Engineer: The target is an ImmA/IrrE family metallo-endopeptidase from Chloroflexota, possibly just one domain of it.

Target sequence: MPATLTKDEEKLITALAEQIIDNYDFHEPPVPIEQILKSPPPNLLGAIDISDLSLVFGIGEHHHEYRMAVARLLYREICRQESINGGNMPYSKEAAHLFAAALLIPQKWIARATRWPWVTLINISEKFQVPEYTMAARLAQLGRNVRGMD

Starting minibinder: SEDDDDDELFRELFERARAEGNPMPDEYEAARARGDKDEIRFALLQLIVKYEDEFPGMSLAELAELIERVADN

The two are predicted to dock like this:
Amino acid sequence: MPATLTKDEEKLITALAEQIIDNYDFHEPPVPIEQILKSPPPNLLGAIDISDLSLVFGIGEHHHEYRMAVARLLYREICRQESINGGNMPYSKEAAHLFAAALLIPQKWIARATRWPWVTLINISEKFQVPEYTMAARLAQLGRNVRGMD
Amino acid sequence: SEDDDDDELFRELFERARAEGNPMPDEYEAARARGDKDEIRFALLQLIVKYEDEFPGMSLAELAELIERVADN
Repeated sequence: MPATLTKDEEKLITALAEQIIDNYDFHEPPVPIEQILKSPPPNLLGAIDISDLSLVFGIGEHHHEYRMAVARLLYREICRQESINGGNMPYSKEAAHLFAAALLIPQKWIARATRWPWVTLINISEKFQVPEYTMAARLAQLGRNVRGMD
Repeated sequence: SEDDDDDELFRELFERARAEGNPMPDEYEAARARGDKDEIRFALLQLIVKYEDEFPGMSLAELAELIERVADN
């Protein structure tokens, strides 16, 4: 059977990403994933010392995809720690991708970021520093449309 | 040495990706030839994401250290 997420799993995963963002005083995109890795939320990632990782230095053509990959590995680490502590967070490549998209494209910033009719997929993807295909899927999930989708 | 073992692991995984027709191994080799550390790190990261089951029980910190050792080697 292929691994697909139930609606409850989707809500759980997106709520986790939102809870993580809410632990910081971030006000606008892009989400600084390097800060999250260097100072993770204590109740969720308190057993990890990742403060000196150069993993967060993805500059150049692949910067946006690099950030997605790191966010997916962060979800893997959360699941790894939950398993040690007796938790049962669902893990699959689909779950990690959903988590990464929700973390790097917070719903609370999308309404403002899409408020103008001239916003394009390219522009908003650059603002959030995520791949265009990731932004397009996230906007569709949130029932939003911008110029250049599809 | 430990560095040789790490290199052999990634070499093996890149060969698996090549057998699947993935361009990632050629991109990695080109990045190493240019000394492009960012591209090297990206390729290693993408390989780990693709073959995560080959790194069971490794923490994010351990994966990051592995990437840095191989990229600096």

Analyst: Every structure and outcome here is a computed prediction, with no laboratory measurement behind it.

Engineer: What does tryptophan do in place of Pro56, in the binder's loop between helices 3 and 4?

Analyst: Computed binding goes down sharply. The proline only grazes the target's Arg76, and the mutant has no reliable bound pose. Proline's rigid ring may help shape the loop, or tryptophan may be too bulky here.

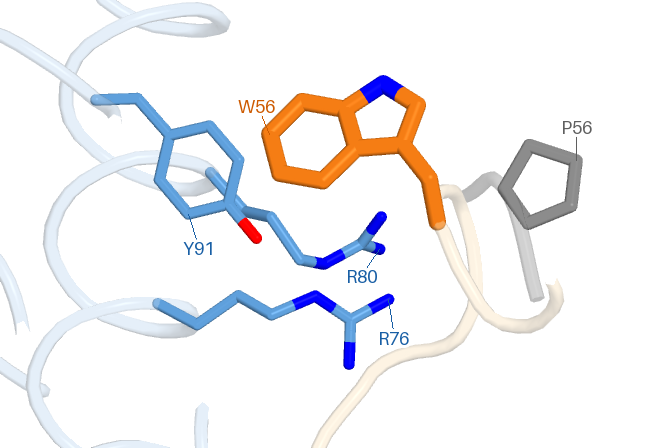
Tryptophan in place of Pro56 near Arg76, Arg80 and Tyr91, with the old side chain gray, the new one orange and target residues blue. The close-ups each come from a single predicted structure, whose polar contacts are dashed; a bond that most other predictions lack is treated as absent in the text.

Engineer: And threonine in place of Phe42, on helix 3?

Analyst: That is predicted to be deleterious. The phenylalanine rests against the target's His62, Glu65 and Tyr66, while the smaller threonine reaches only Tyr66. The lost coverage may contribute.

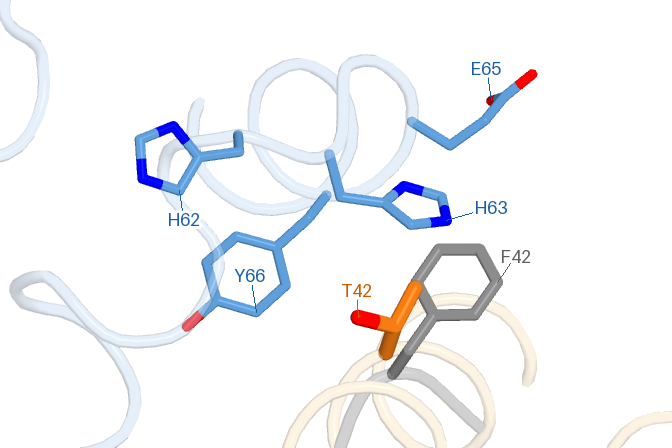
Threonine in place of Phe42, with the target's His62, His63, Glu65 and Tyr66.

Engineer: What about histidine in place of Ser59, in the loop?

Analyst: It is predicted to be strongly deleterious. Serine lies against the target's Arg80, but with histidine the complex cannot be modelled convincingly. A ring may not fit this spot just before helix 4.

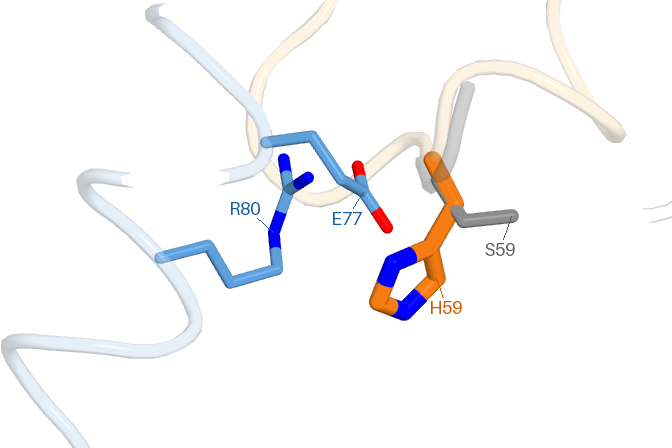
Histidine in place of Ser59, with the target's Glu77 and Arg80.

Engineer: How does isoleucine fare in place of the loop's Phe55?

Analyst: Computed binding goes down. The backbone of Phe55 hydrogen-bonds to the target's Arg76. Isoleucine leans on that arginine instead, and the binder's Pro56 picks up a backbone bond to it, suggesting that the loop shifts.

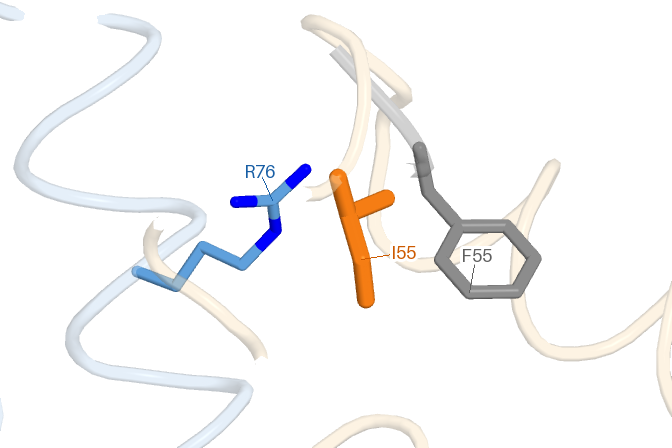
Isoleucine in place of Phe55, with the target's Arg76.

Engineer: Suppose we put glutamate in place of Leu63, on helix 4?

Analyst: The predicted effect is severely deleterious. Leucine only brushes the target's Leu73 and Arg76, yet the mutant has no dependable pose. Such light contacts don't explain that; perhaps the leucine supports the binder's own core, where a charge would be costly.

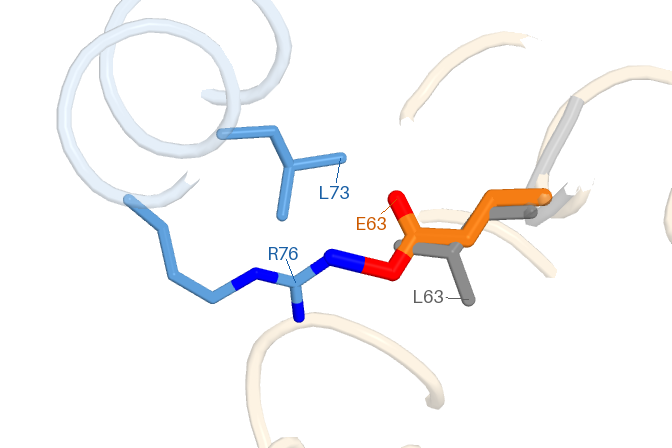
Glutamate in place of Leu63, with the target's Leu73 and Arg76.

Engineer: What happens with tryptophan in place of Arg41, on helix 3?

Analyst: Computed binding falls. Arginine skims the target's Ser54 and Tyr66, whereas tryptophan settles against its Val56. The added hydrophobic contact brings no net gain, and the contacts don't show why.

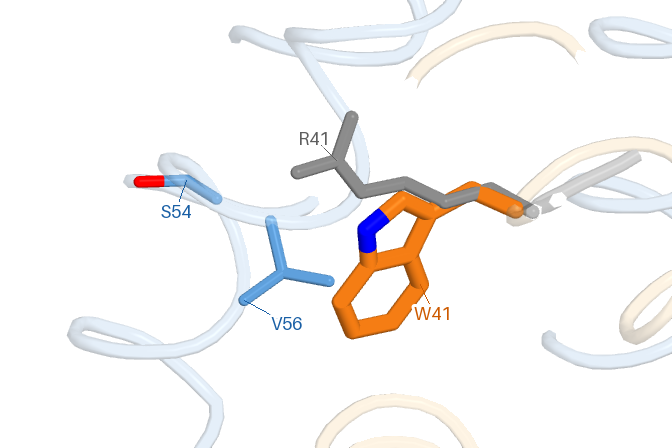
Tryptophan in place of Arg41, with the target's Ser54 and Val56.

Engineer: And lysine in place of Ala64, on helix 4?

Analyst: This substitution is predicted to be deleterious. Alanine nestles against the target's Leu53 and Leu55. Lysine keeps Leu53 and reaches Ile50 and Asp52, but forms no salt bridge. This largely hydrophobic patch seems to prefer a small, uncharged partner.

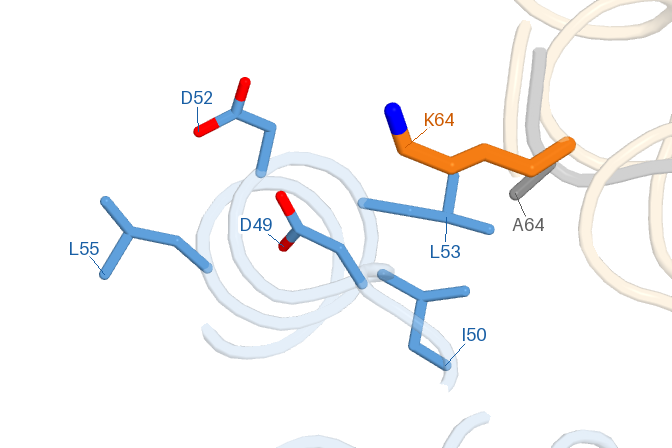
Lysine in place of Ala64, with the target's Asp49, Ile50, Asp52, Leu53 and Leu55.

Engineer: What about asparagine in place of Phe42?

Analyst: It is predicted to be neutral, so the starting design remains the current lead. Like threonine, asparagine touches only the target's Tyr66, so losing the ring need not be costly. Here the binder's Gln46 gains a hydrogen bond to the backbone of the target's Glu65, which may compensate.

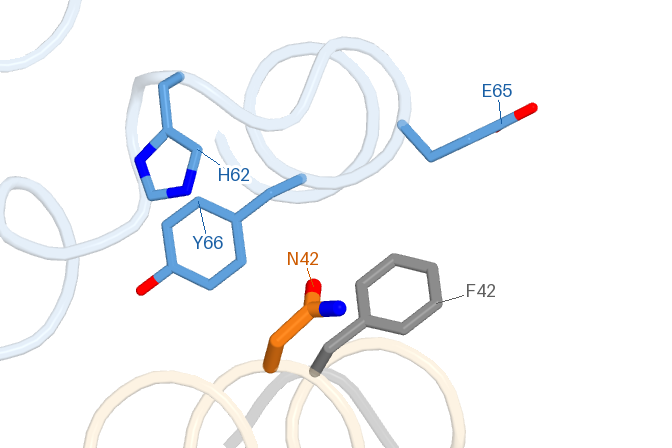
Asparagine in place of Phe42, with the target's His62, Glu65 and Tyr66.

Engineer: How about phenylalanine in place of Leu45, on helix 3?

Analyst: Computed binding drops steeply. Leucine fits against the target's Tyr66, Ala69 and Leu73, while phenylalanine leaves no credible bound arrangement. Both are hydrophobic, so the larger, rigid ring is probably the wrong shape.

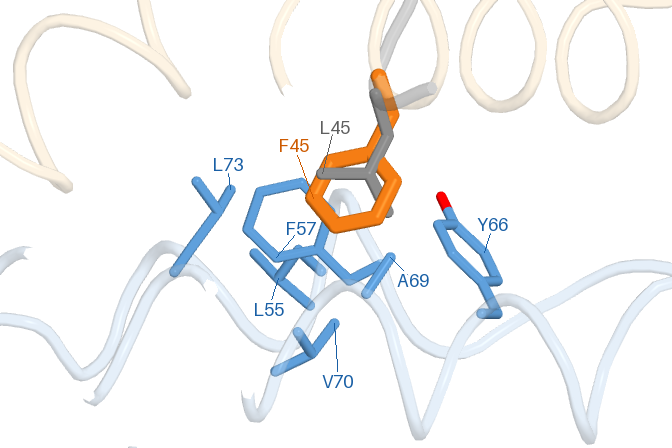
Phenylalanine in place of Leu45, with the target's Leu55, Phe57, Tyr66, Ala69, Val70 and Leu73.

Engineer: And leucine in place of Phe55?

Analyst: That mutant is predicted to be deleterious. As with isoleucine, packing replaces the backbone bond to the target's Arg76. The binder's Glu52 also leaves the target's Tyr91 for a salt bridge with Arg72, among other shifts. Both results suggest that phenylalanine holds the loop in a more favorable position.

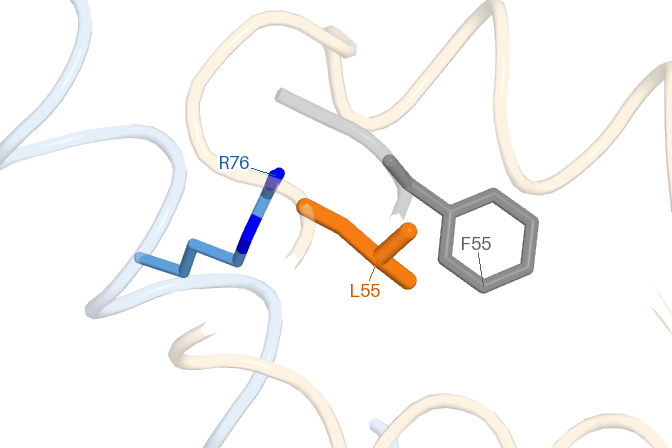
Leucine in place of Phe55, with the target's Arg76.

Engineer: What does aspartate do in place of Glu68, on helix 4?

Analyst: Computed binding goes up, and this mutant becomes the current lead. Either acid hydrogen-bonds to the target's Ser54. With aspartate, the binder's Leu45 also meets the target's Leu55, and its Leu60 meets the target's Ile48. The shorter side chain may let the surfaces sit more snugly.

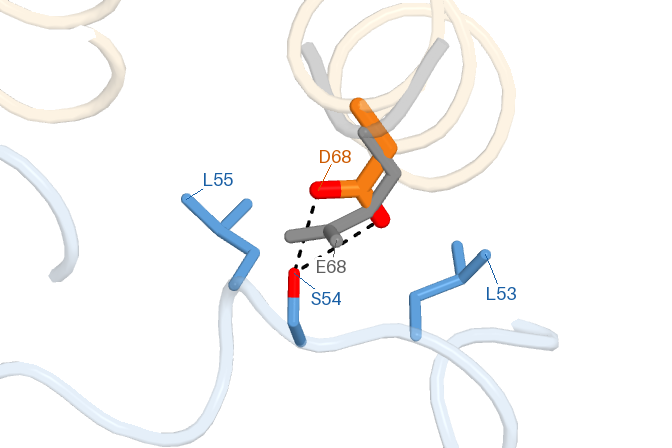
Aspartate in place of Glu68, with the target's Leu53, Ser54 and Leu55.

Engineer: On that background, what about aspartate in place of Val49, on helix 3?

Analyst: It is predicted to be beneficial, so the current lead now carries both Asp49 and Asp68. Aspartate keeps valine's contacts with the target's Ala69 and Leu73 and adds a salt bridge to Arg72. That likely helps, since the position borders both a hydrophobic patch and a positive charge. The binder's Phe42, Leu45 and Ile48 gain packing on the target's Ile59, Val70 and Leu73 respectively, although a few contacts disappear, including the hydrogen bond from its Glu39 to the target's His62.

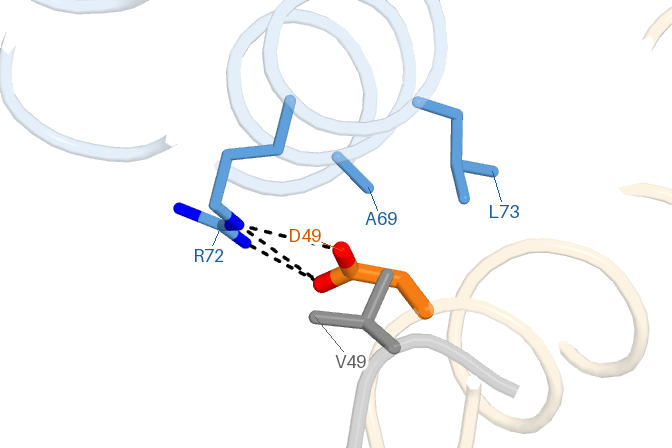
Aspartate in place of Val49, with the target's Ala69, Arg72 and Leu73.

Engineer: How does tryptophan in place of Pro56 fare in the current lead?

Analyst: Computed binding goes down a long way. Where proline hardly meets the target's Arg76, tryptophan makes a backbone hydrogen bond to it and lies against both Arg76 and Tyr91. But the binder's Leu45, Ile48 and Asp49 each lose a hydrophobic contact, despite gains elsewhere. Altering the loop may unseat helix 3.

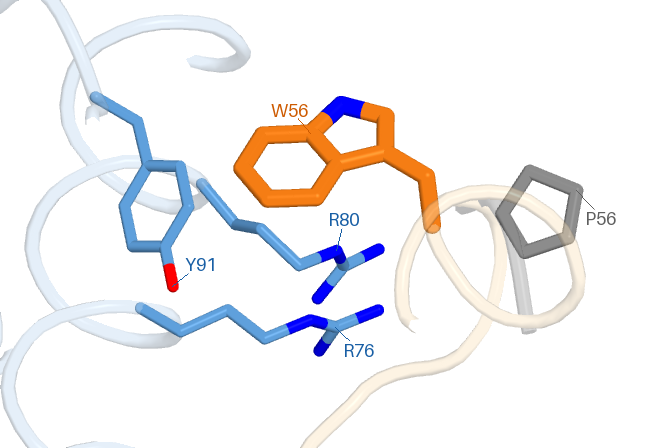
Tryptophan in place of Pro56, with the target's Arg76, Arg80 and Tyr91.

Engineer: And leucine in place of Met58, also in the loop?

Analyst: The prediction is deleterious. The backbone hydrogen bond to the target's Arg76 survives, but the binder's Ile48 loses touch with the target's Leu73. The effect looks indirect, perhaps because branched leucine packs differently within the binder than flexible methionine does.

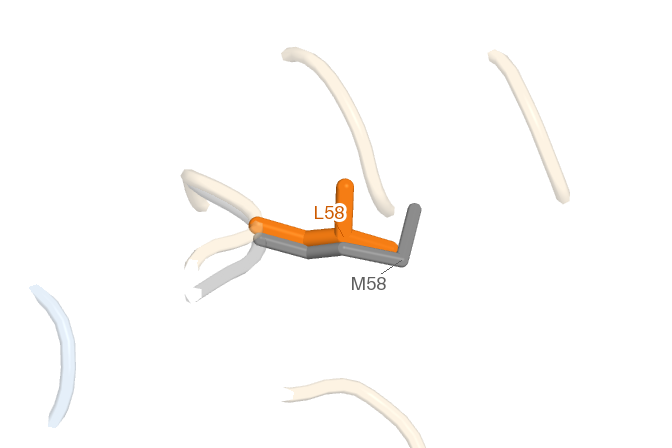
Leucine in place of Met58, with no target residue near enough to be drawn.

Engineer: What about alanine in place of the loop's Glu52?

Analyst: It is predicted to be highly deleterious. In the current lead, glutamate forms a salt bridge with the target's Arg76, and both hydrogen-bonds to Tyr91 and rests against it. Alanine is short and uncharged and scarcely reaches either, which plausibly accounts for the loss.

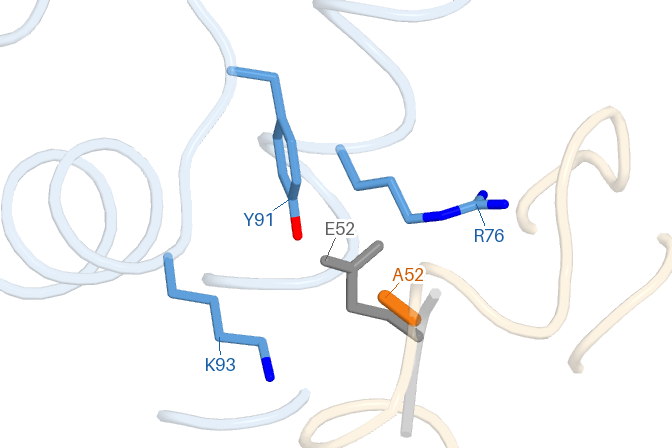
Alanine in place of Glu52, with the target's Arg76, Tyr91 and Lys93.

Engineer: What happens with glutamate in place of Asp68, restoring the original residue?

Analyst: Computed binding goes down markedly. Asp68 has no persistent target contact in the current lead, and glutamate only grazes the target's Leu55, so direct contacts don't explain it. The binder's Phe42, Leu45 and Ile48 lose the packing that arrived with Asp49, hinting that position 68 influences how the whole binder sits.

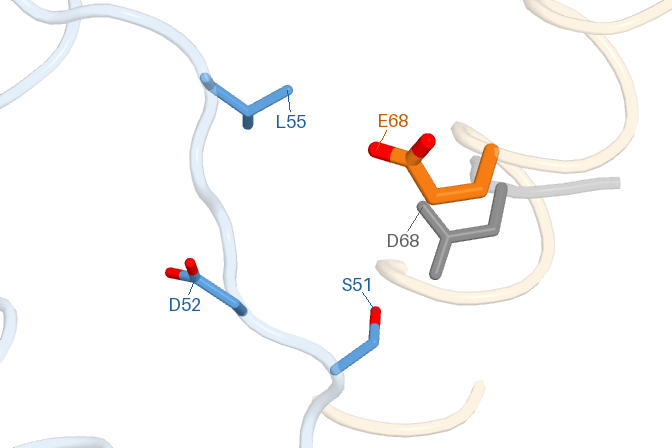
Glutamate in place of Asp68, with the target's Ser51, Asp52 and Leu55.

Engineer: And arginine in place of Glu52?

Analyst: This one is predicted to be deleterious. Glutamate's salt bridge and hydrogen bond vanish, and arginine lies along the target's Leu73 and Arg76, with its positive charge close to Arg80. The binder's Phe55 loses its backbone bond to Arg76, while Asp49 gains a salt bridge there. That bridge and arginine's packing may be why the computed loss is smaller than with alanine.

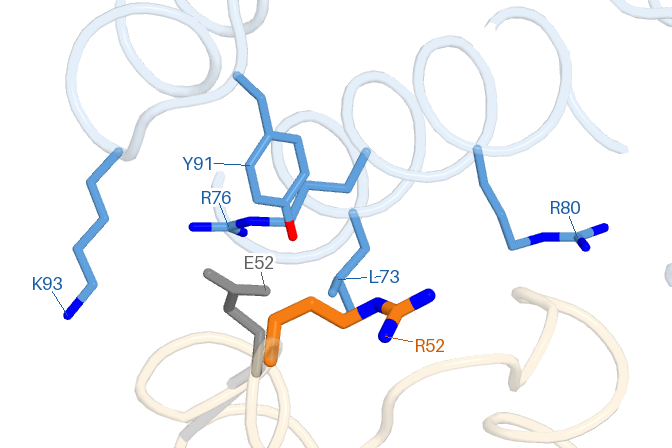
Arginine in place of Glu52, with the target's Leu73, Arg76, Arg80, Tyr91 and Lys93.

Engineer: How does asparagine fare in place of Leu60, on helix 4?

Analyst: Computed binding plunges. Leucine rests on the target's Glu77 and hydrogen-bonds to it through the backbone, but the mutant has no trustworthy pose. In the starting design this leucine also touches the target's Ile50 and Leu73, so its surroundings are probably too hydrophobic for a polar amide.

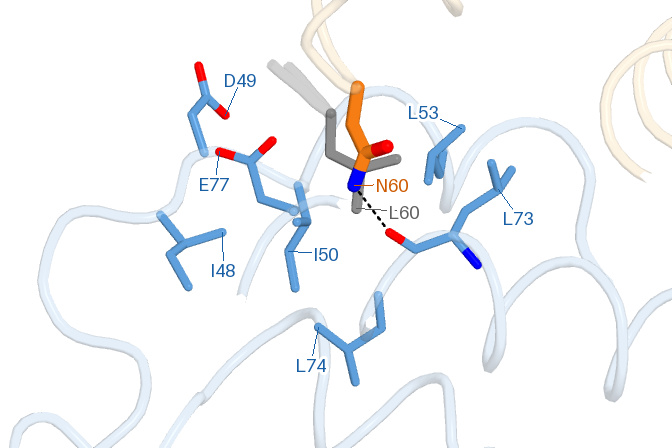
Asparagine in place of Leu60, with the target's Ile48, Asp49, Ile50, Leu53, Leu73, Leu74 and Glu77.

Engineer: Which design comes out best overall?

Analyst: The one with aspartate in place of both Val49 and Glu68. Its predicted binding is far better than that of the starting design, and its interface is modelled with confidence.

Final sequence: SEDDDDDELFRELFERARAEGNPMPDEYEAARARGDKDEIRFALLQLIDKYEDEFPGMSLAELAELIDRVADN

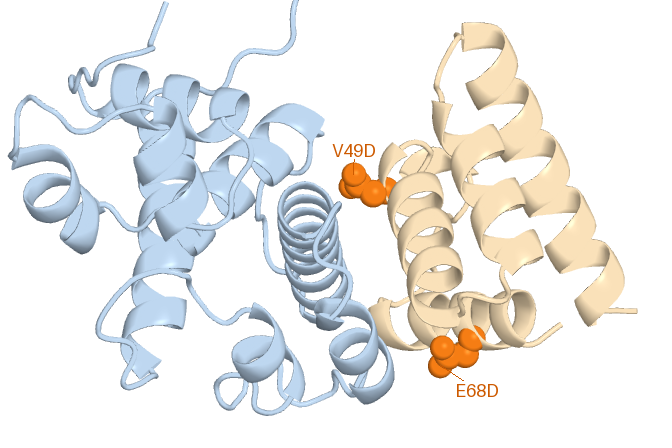
The final complex, with the target pale blue, the binder pale orange and the side chains that differ from the start as orange spheres.

Engineer: So what does this target want from a binder?

Analyst: The predictions favor closely fitted hydrophobic side chains with acids at their edge. On the binder's helix 3, Leu45 and Ile48 cover the patch formed by the target's Tyr66, Ala69, Val70 and Leu73, while Asp49 pairs with Arg72. Phe42 adds packing, though asparagine is tolerated there in the starting design.

In the loop, they favor Glu52 facing the target's Arg76 and Tyr91, with the backbone of Phe55 and Met58 also holding Arg76. Keeping those side chains, along with Pro56 and a small Ser59, appears to preserve that arrangement. On helix 4, they favor leucines at 60 and 63, a small Ala64 against the target's Leu53, and the shorter acid at 68.

They disfavor large rings at binder positions 41, 45, 56 and 59, polar replacements for the helix 4 leucines, lysine at 64, and removing or reversing the charge at 52. An extra local contact is a poor guide when it comes at the expense of packing elsewhere.